Q: The target is an anti-sigma factor antagonist from Eubacteriales Family XIII Incertae Sedis, possibly one domain of it: MSLKIQSKFNEELEKWDFVAAGEVDISTAPQLRELLNGAYQEKKADILIHMDDLTYIDSTGLGVIIGAFGRMQENKNKITLINPKENIKKLLSITSLDRILCSEI

The starting binder is this nanobody: QVQLVESGGGLVQPGGSLRLSCVDSRSISDYFLSNWYRQAPGKERELVAALYENGFTFYADSVKGRFTISRDNAKNTVYLQMRDLKPEDTAVYYCNLLITRGIEEGPWGQGTQVTVSS

Co-folded model of the target and the binder:
């Protein structure tokens, strides 16, 4: 399984833009964890995760996102999941994360 | 076969307290998510509280500070402690428990009615 992540601080929005492509599972989730934590430590801001090209995520990957969001709560910062594919939208609904992390359906 | 049983509802005056319980007969202790939803007549089911496997909790703004979700793994029971109840909390409350392995949509139980009369 492979995962490619691009991250950039968006100066206009004052938010982190993450673009995740491929698959998040037990073998790739550490990469996502490190990049999310590193970005937030560099600059405390909201994080946008663009999921247009993300084809798979499991409970390990969802746990990484939940953990990052939990640590961001003290600064009232949020993680927003953008454009998840239909299979991932269903997982977000089943796990109630669509009510917490999604601004789009 | 999944058997979730909600209990602890009832009729209470405004300002009162109730503790809801949700018992899972599956004897499984590896839950990714434990949550409570509620549905008032004529309204959509709304998320009230969630407890994730890593300890992260979420509460709807309308109940934050008044409700507490918790889990007792030894009893396979999830609780919703409700304090300072208001008429707008009147609803049927449902629990939903997802195991870590094989995250799939699970059945909804019959729920437990909470009525707060003014």
């Amino acid at each position: 399984m492979s995962l490619k992540i691009q991250s950039k601080f968006n100066e206009e929005l004052e938010k982190w833009d993450f673009v995740a492509a491929g698959e998040v599972d037990i073998s790739t989730a550490p990469q996502l964890r490190e990049l999310l934590n590193g970005a937030y430590q560099e600059k405390k801001a909201d994080i946008l995760i663009h999921m247009d090209d993300l084809t798979y995520i499991d409970s390990t990957g969802l746990g990484v996102i939940i953990g990052a969001f939990g640590r961001m709560q003290e600064n009232k910062n949020k993680i927003t999941l953008i454009n998840p594919k239909e299979n991932i939208k269903k997982l977000l609904s089943i796990t109630s994360l669509d009510r917490i992390l999604c601004s789009e359906i | 076969q999944v058997q979730l049983v909600e209990s602890g509802g009832g009729l209470v005056q405004p300002g009162g307290s109730l503790r809801l319980s949700c018992v899972d007969s599956r004897s499984i202790s590896d839950y990714f998510l434990s949550n409570w939803y509620r549905q008032a007549p004529g309204k959509e089911r709304e998320l009230v509280a969630a407890l994730y496997e890593n300890g992260f909790t979420f509460y709807a703004d309308s109940v934050k500070g008044r409700f507490t979700i918790s889990r007792d793994n030894a009893k396979n029971t999830v609780y919703l402690q409700m304090r300072d109840l208001k008429p707008e909390d009147t609803a049927v409350y449902y629990c939903n428990l997802l195991i870590t392995r094989g995250i799939e949509e699970g059945p909804w139980g019959q729920g437990t009615q909470v009525t707060v009369s003014s």

Where do they meet?

A: On a largely hydrophobic patch formed by target helix residues, including S59, L62, I66, F69, L91, I94, T95, L97 and I100, with S96 in a loop. All three nanobody CDRs take part, as does the framework. Numbering is sequential along each chain, not an antibody scheme. Structures and binding effects are computed estimates that no experiment has checked.

Q: Binder F32 in CDR1 rests against target S59, L62, I66 and T95, and E105 in CDR3 against target I94. What does F32L/E105P do?

A: It is expected to hurt badly, and no reliable complex emerges. Leucine may underfill the ring's space, or proline may distort CDR3.

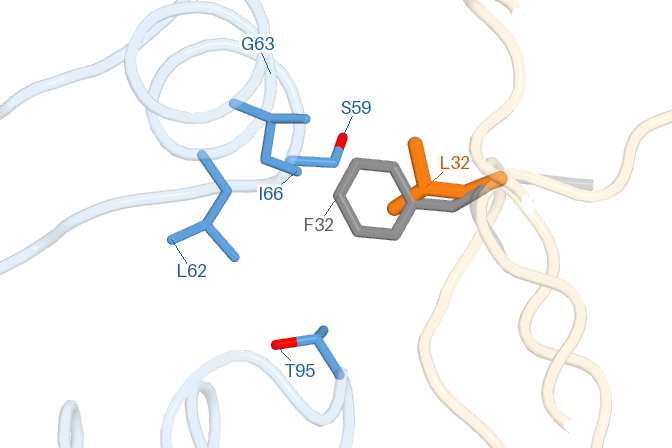
F32L overlaid on the earlier pose near target S59, L62, I66 and T95, with the old side chain gray, the new one orange and target residues blue. Only one of the repeated predictions is pictured each time, with dashes for its possible hydrogen bonds; the text counts only contacts that most of the models share.

Q: In CDR1, L33 touches target T95 and N35 hydrogen-bonds to target S96. What about L33F/N35Y/E105D, which also shortens the side chain on target I94?

A: Predicted binding is far weaker, with no dependable pose. The new rings could crowd target T95 and S96, and tyrosine is unlikely to reproduce asparagine's hydrogen bond.

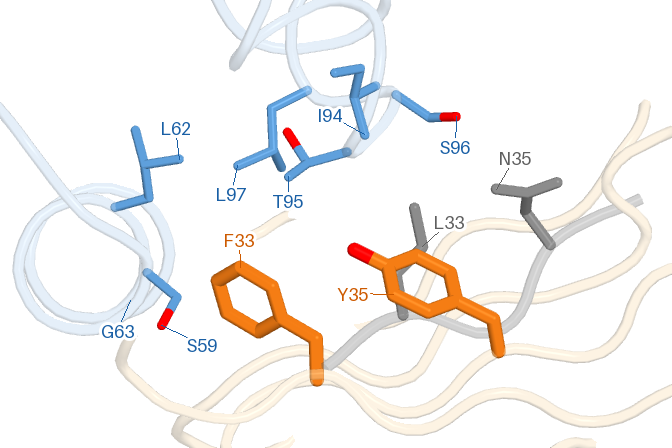
L33F and N35Y beside target I94, T95, S96 and L97.

Q: F58 in CDR2 lies on target I100, and L98 in CDR3 on target I94 and T95. How does F58W/L98V fare?

A: It is predicted to improve binding and becomes the working design. W58 stays on target I100, while V98 keeps only target I94. Binder I103 now reaches that residue too, and framework L47 leaves target S96. A broader ring may cover the isoleucine better, or valine may let CDR3 settle closer.

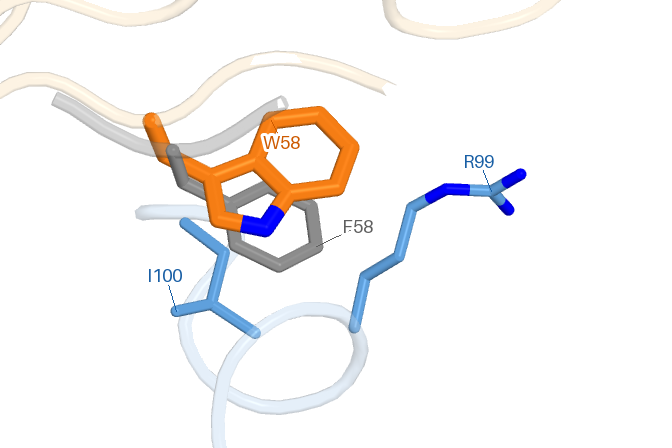
F58W beside target R99 and I100.

Q: In CDR2, N54 grazes target G63, I66 and G67, while F56 covers target I66, F69 and G70. And N54D/F56Y?

A: This candidate is a poorer predicted binder. The contacts stay the same and so offer no explanation. Possibly a charge or a hydroxyl is costly to shield from water against such a nonpolar helix face.

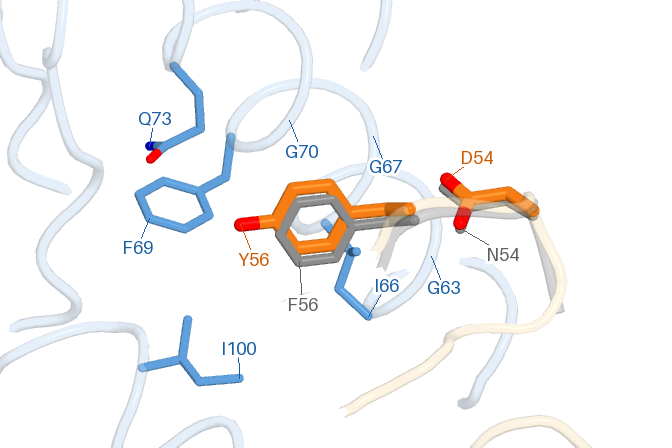
N54D and F56Y along target G63, I66, G67, F69 and G70.

Q: Y52 in CDR2 sits against target I66, L97 and I100 and hydrogen-bonds to the target's T95 backbone. Binder N54 and E105 now make only glancing contact. What comes of Y52F/N54D/E105R?

A: It is predicted to impair binding severely, leaving the pose uncertain. It removes a hydroxyl, adds a charge and reverses another, so the cause is unclear, though N54D also featured in the previous setback.

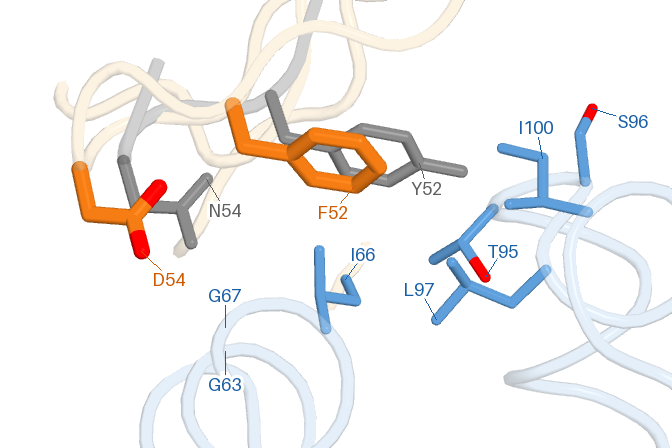
Y52F and N54D near target G63, I66, T95, L97 and I100.

Q: F32Y/Y52G alters the rings that share target I66 and T95. What happens?

A: Predicted binding is much weaker, and the nanobody cannot be placed reliably. Glycine probably leaves a cavity over target I66, L97 and I100, and the hydroxyl on Y32 may lack room.

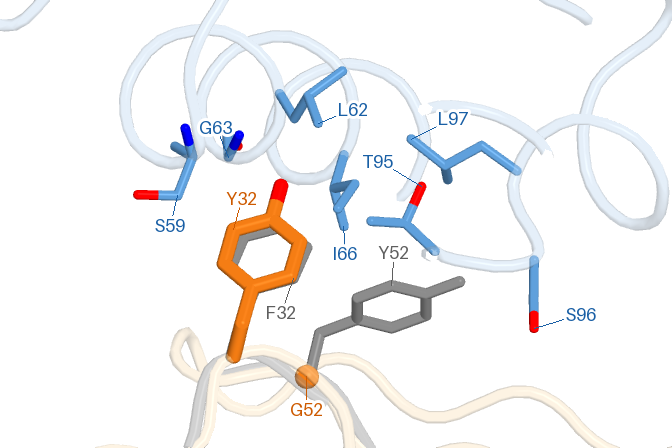
F32Y and Y52G overlaid on the earlier pose near target L62, I66, T95 and L97.

Q: Y52K/E53T replaces that same CDR2 tyrosine and its neighbor, which only brushes target S59. What is the prediction?

A: The pair is expected to hurt greatly, with no convincing complex. A likely culprit is lysine's charge among the target's hydrophobic side chains.

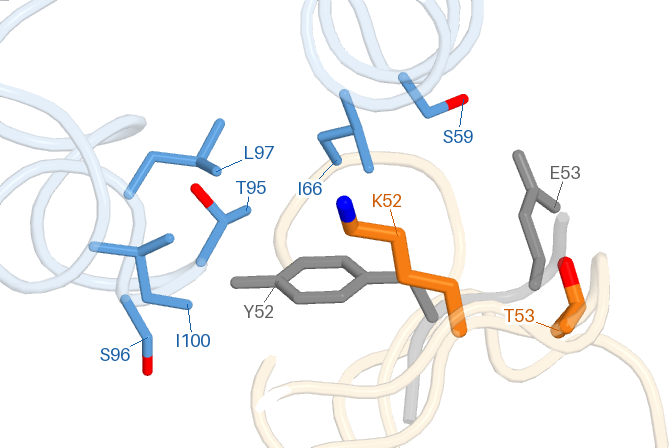
Y52K and E53T overlaid on the earlier pose near target S59, I66, L97 and I100.

Q: W58 covers target I100, and I103 in CDR3 meets target S59, L91, I94 and T95. How about W58Y/I103M?

A: Predicted binding is essentially unchanged, and the working design stays. Y58 holds target I100, but M103 keeps only target S59, and binder F32 loses target L62. Tyrosine may offset the thinner packing, or those contacts may matter little.

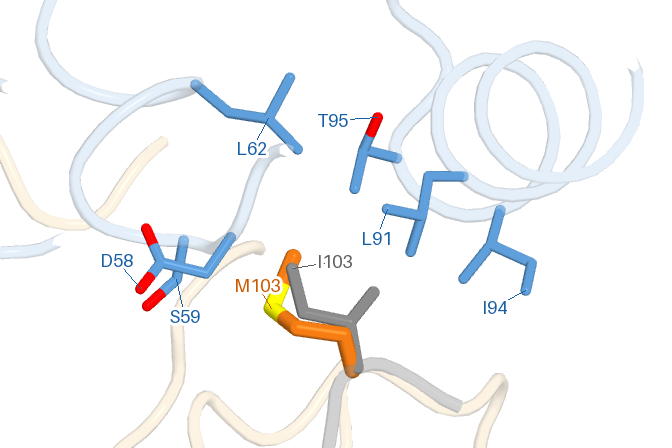
I103M beside target S59, L62, L91, I94 and T95.

Q: F32 sits on target S59, L62, I66 and T95, N54 skims the helix at target G63, and V98 touches target I94. What does F32L/N54Y/V98I give?

A: A far poorer predicted binder, without a trustworthy pose. Both candidates containing F32L have done badly, which suggests the ring matters, although the bulkier residues at binder 54 and 98 could also interfere.

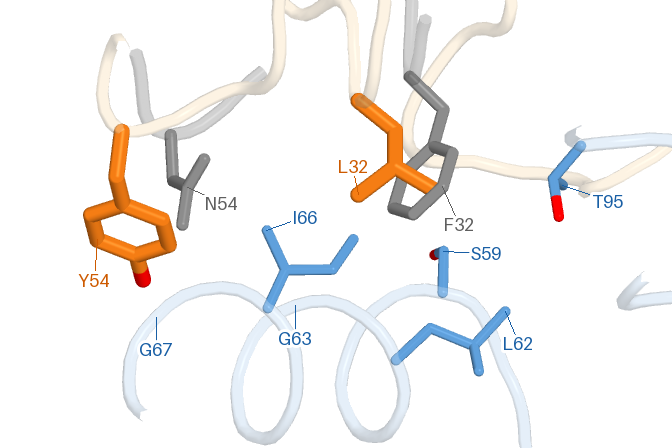
F32L and N54Y near target L62, G63, I66, G67 and T95.

Q: V98 lies against target I94, and E105 just reaches it. What if both turn aromatic, in V98F/E105F?

A: That is predicted to diminish binding sharply, and no clear pose remains. There may be too little room for such rings around target I94.

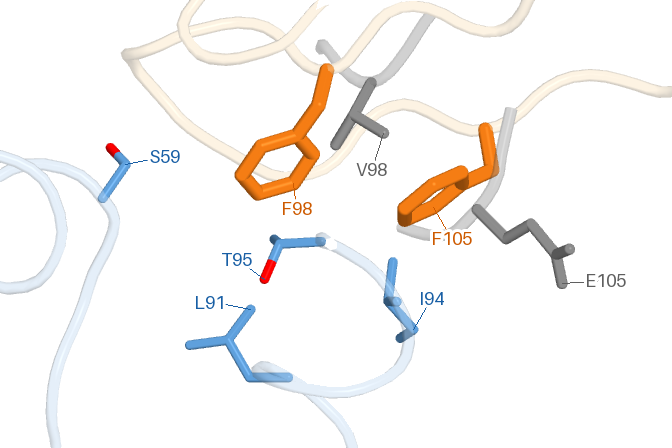
V98F and E105F near target L91, I94 and T95.

Q: I28 in CDR1 has no consistent target contact, while I103 touches target S59, L91, I94 and T95. What about I28T/I103L?

A: Predicted binding is stronger, and both changes enter the working design. T28 also makes no lasting contact, and L103 keeps target S59, L91 and T95 but not I94. The contacts do not account for the gain. Leucine's branching may fit more comfortably, or threonine may suit the CDR1 loop.

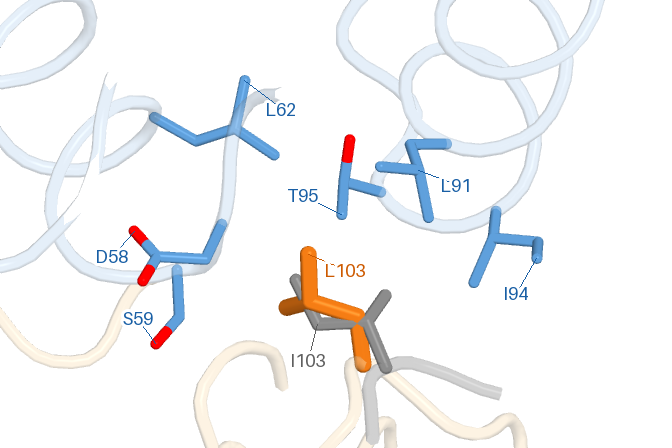
I103L beside target S59, L91, I94 and T95.

Q: L33 rests on target T95, F56 on target I66, F69 and G70, and V98 on target I94. How does L33V/F56N/V98S do?

A: It is expected to hurt considerably, and the pose becomes unreliable. All three side chains shrink, but the likelier trouble is the polar asparagine and serine replacing hydrophobic cover.

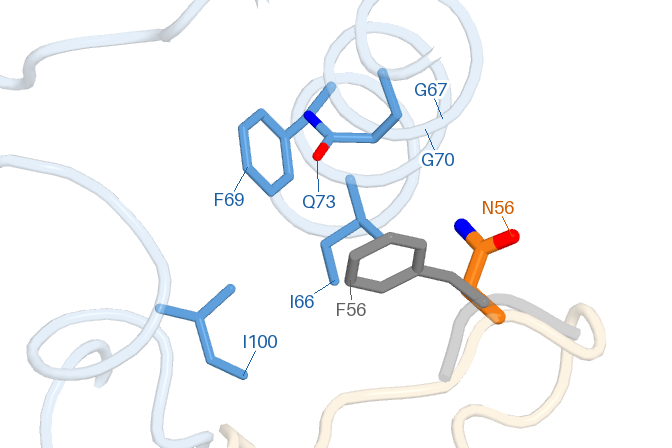
F56N overlaid on the earlier pose near target I66, F69 and G70.

Q: Y52 still meets target I66, L97, I100 and the T95 backbone, with E105 at the edge of target I94. And Y52W/E105I?

A: Predicted binding is far weaker. Yet W52 keeps the packing and the hydrogen bond and adds target S96, I105 presses on target I94, and binder F56 reaches target Q73. These contacts cannot explain the loss. The larger ring may strain the fit, or the glutamate may be missed.

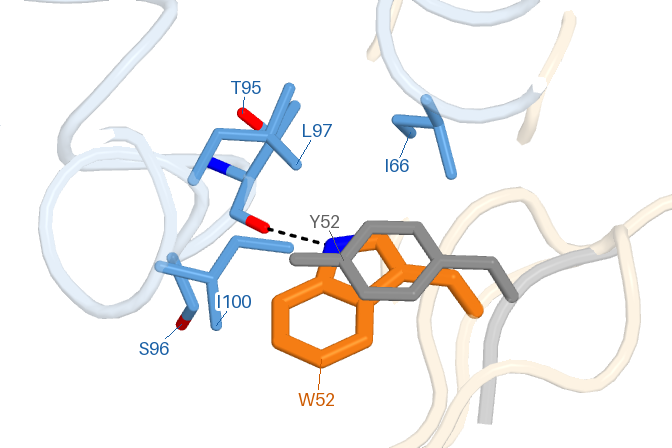
Y52W among target I66, T95, S96, L97 and I100.

Q: Y52R/T100I/L103R changes that tyrosine again, plus two CDR3 residues: T100, which brushes target S59, and L103, on target S59, L91 and T95. What follows?

A: It is predicted to impair binding heavily, with no credible pose. Both arginines probably bring charge into places that favor nonpolar packing.

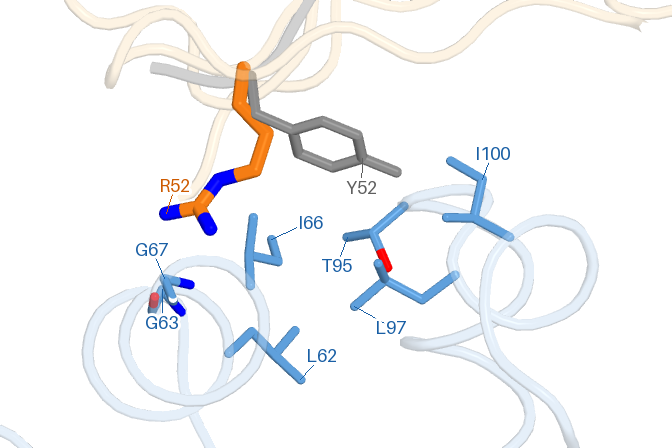
Y52R overlaid on the earlier pose near target I66, T95, L97 and I100.

Q: A50 in CDR2 scarcely reaches target I100, and F56 spans target I66, F69 and G70. What does A50Y/F56L do?

A: It makes a much poorer predicted binder. Y50 settles on target I100 as binder W58 loses it, and L56 retains only target F69. The backbone of binder T100 gains a hydrogen bond to target S59. The tyrosine seems to displace a useful ring, while leucine covers less of the helix.

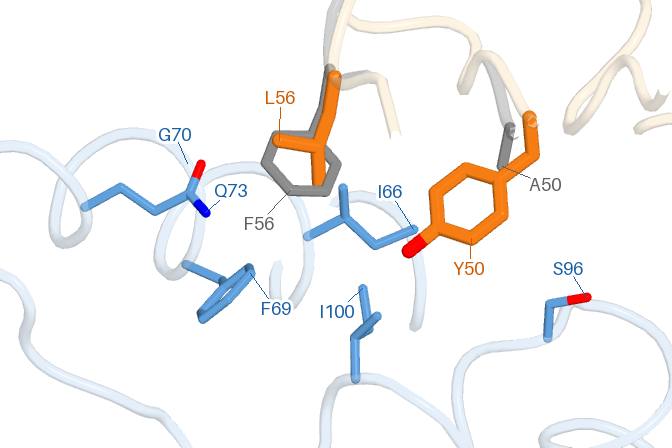
A50Y and F56L near target I66, F69, G70 and I100.

Q: F56L/T100Q replaces the same ring over target I66, F69 and G70, along with the threonine grazing target S59. How does it compare?

A: It is predicted to diminish binding. L56 touches only target I66, and the Q100 backbone hydrogen-bonds to target S59. Again leucine fails to span the patch, suggesting that a flat ring better suits the surface left open by target G70.

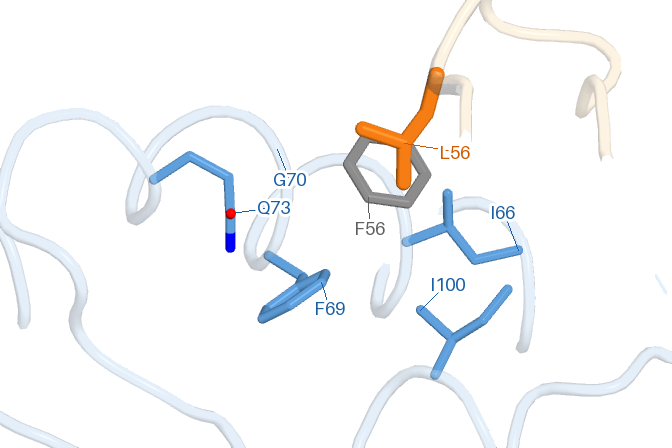
F56L near target I66, F69 and G70.

Q: L33 touches target T95, Y52 lies on target I66, L97 and I100 while bonding to the T95 backbone, and W58 covers target I100. What about L33V/Y52F/W58Y?

A: It is predicted to boost binding and becomes the working design. All three keep their packing partners, though F52 gives up the hydrogen bond. Binder N35 and framework Y37 regain their starting hydrogen bonds to target S96, and L47 returns to it. Slightly smaller side chains may let the nanobody seat closer there. L33V and Y52F each appeared in a much weaker predicted binder, so their companions may have been responsible then.

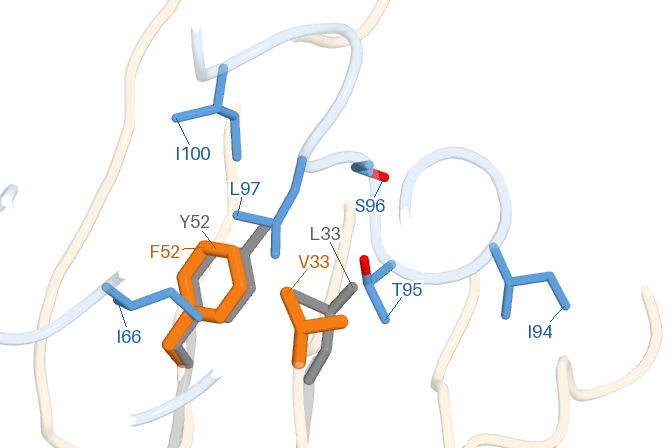
L33V and Y52F near target I66, T95, S96, L97 and I100.

Q: Which design is best overall?

A: That one, with I28T/L33V/Y52F/F58Y/L98V/I103L relative to the start. Its predicted binding is far stronger, and its interface is modeled with confidence: QVQLVESGGGLVQPGGSLRLSCVDSRSTSDYFVSNWYRQAPGKERELVAALFENGFTYYADSVKGRFTISRDNAKNTVYLQMRDLKPEDTAVYYCNLVITRGLEEGPWGQGTQVTVSS

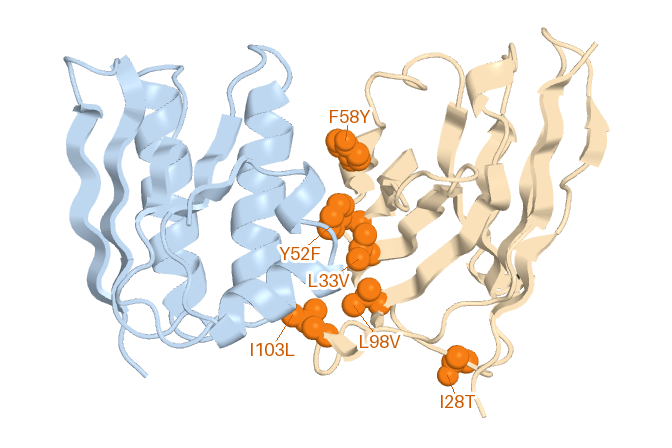
The whole final complex, with the target pale blue, the binder pale orange and side chains that differ from the start as orange spheres.

Q: What does this target want from a binder?

A: The predictions favor aromatic cover of its hydrophobic patch: binder F32 on target S59, L62, I66 and T95, F52 on target I66, L97 and I100, and F56 on target I66, F69 and G70. Tyrosine or tryptophan at binder 58 suits target I100. Modest aliphatic side chains fit nearby, with V33 on target T95, V98 on target I94 and L103 on target S59 and L91. Binder N35 and Y37 supply hydrogen bonds to target S96, supported by packing from L47, and E105 stays beside target I94.

The predictions disfavor charge at binder 52, 54 or 103, losing the ring at 32, 52 or 56, and added bulk at 33, 35, 50, 52 or 98. Every change came with others, so these are patterns rather than isolated effects, and extra contacts alone do not promise stronger predicted binding.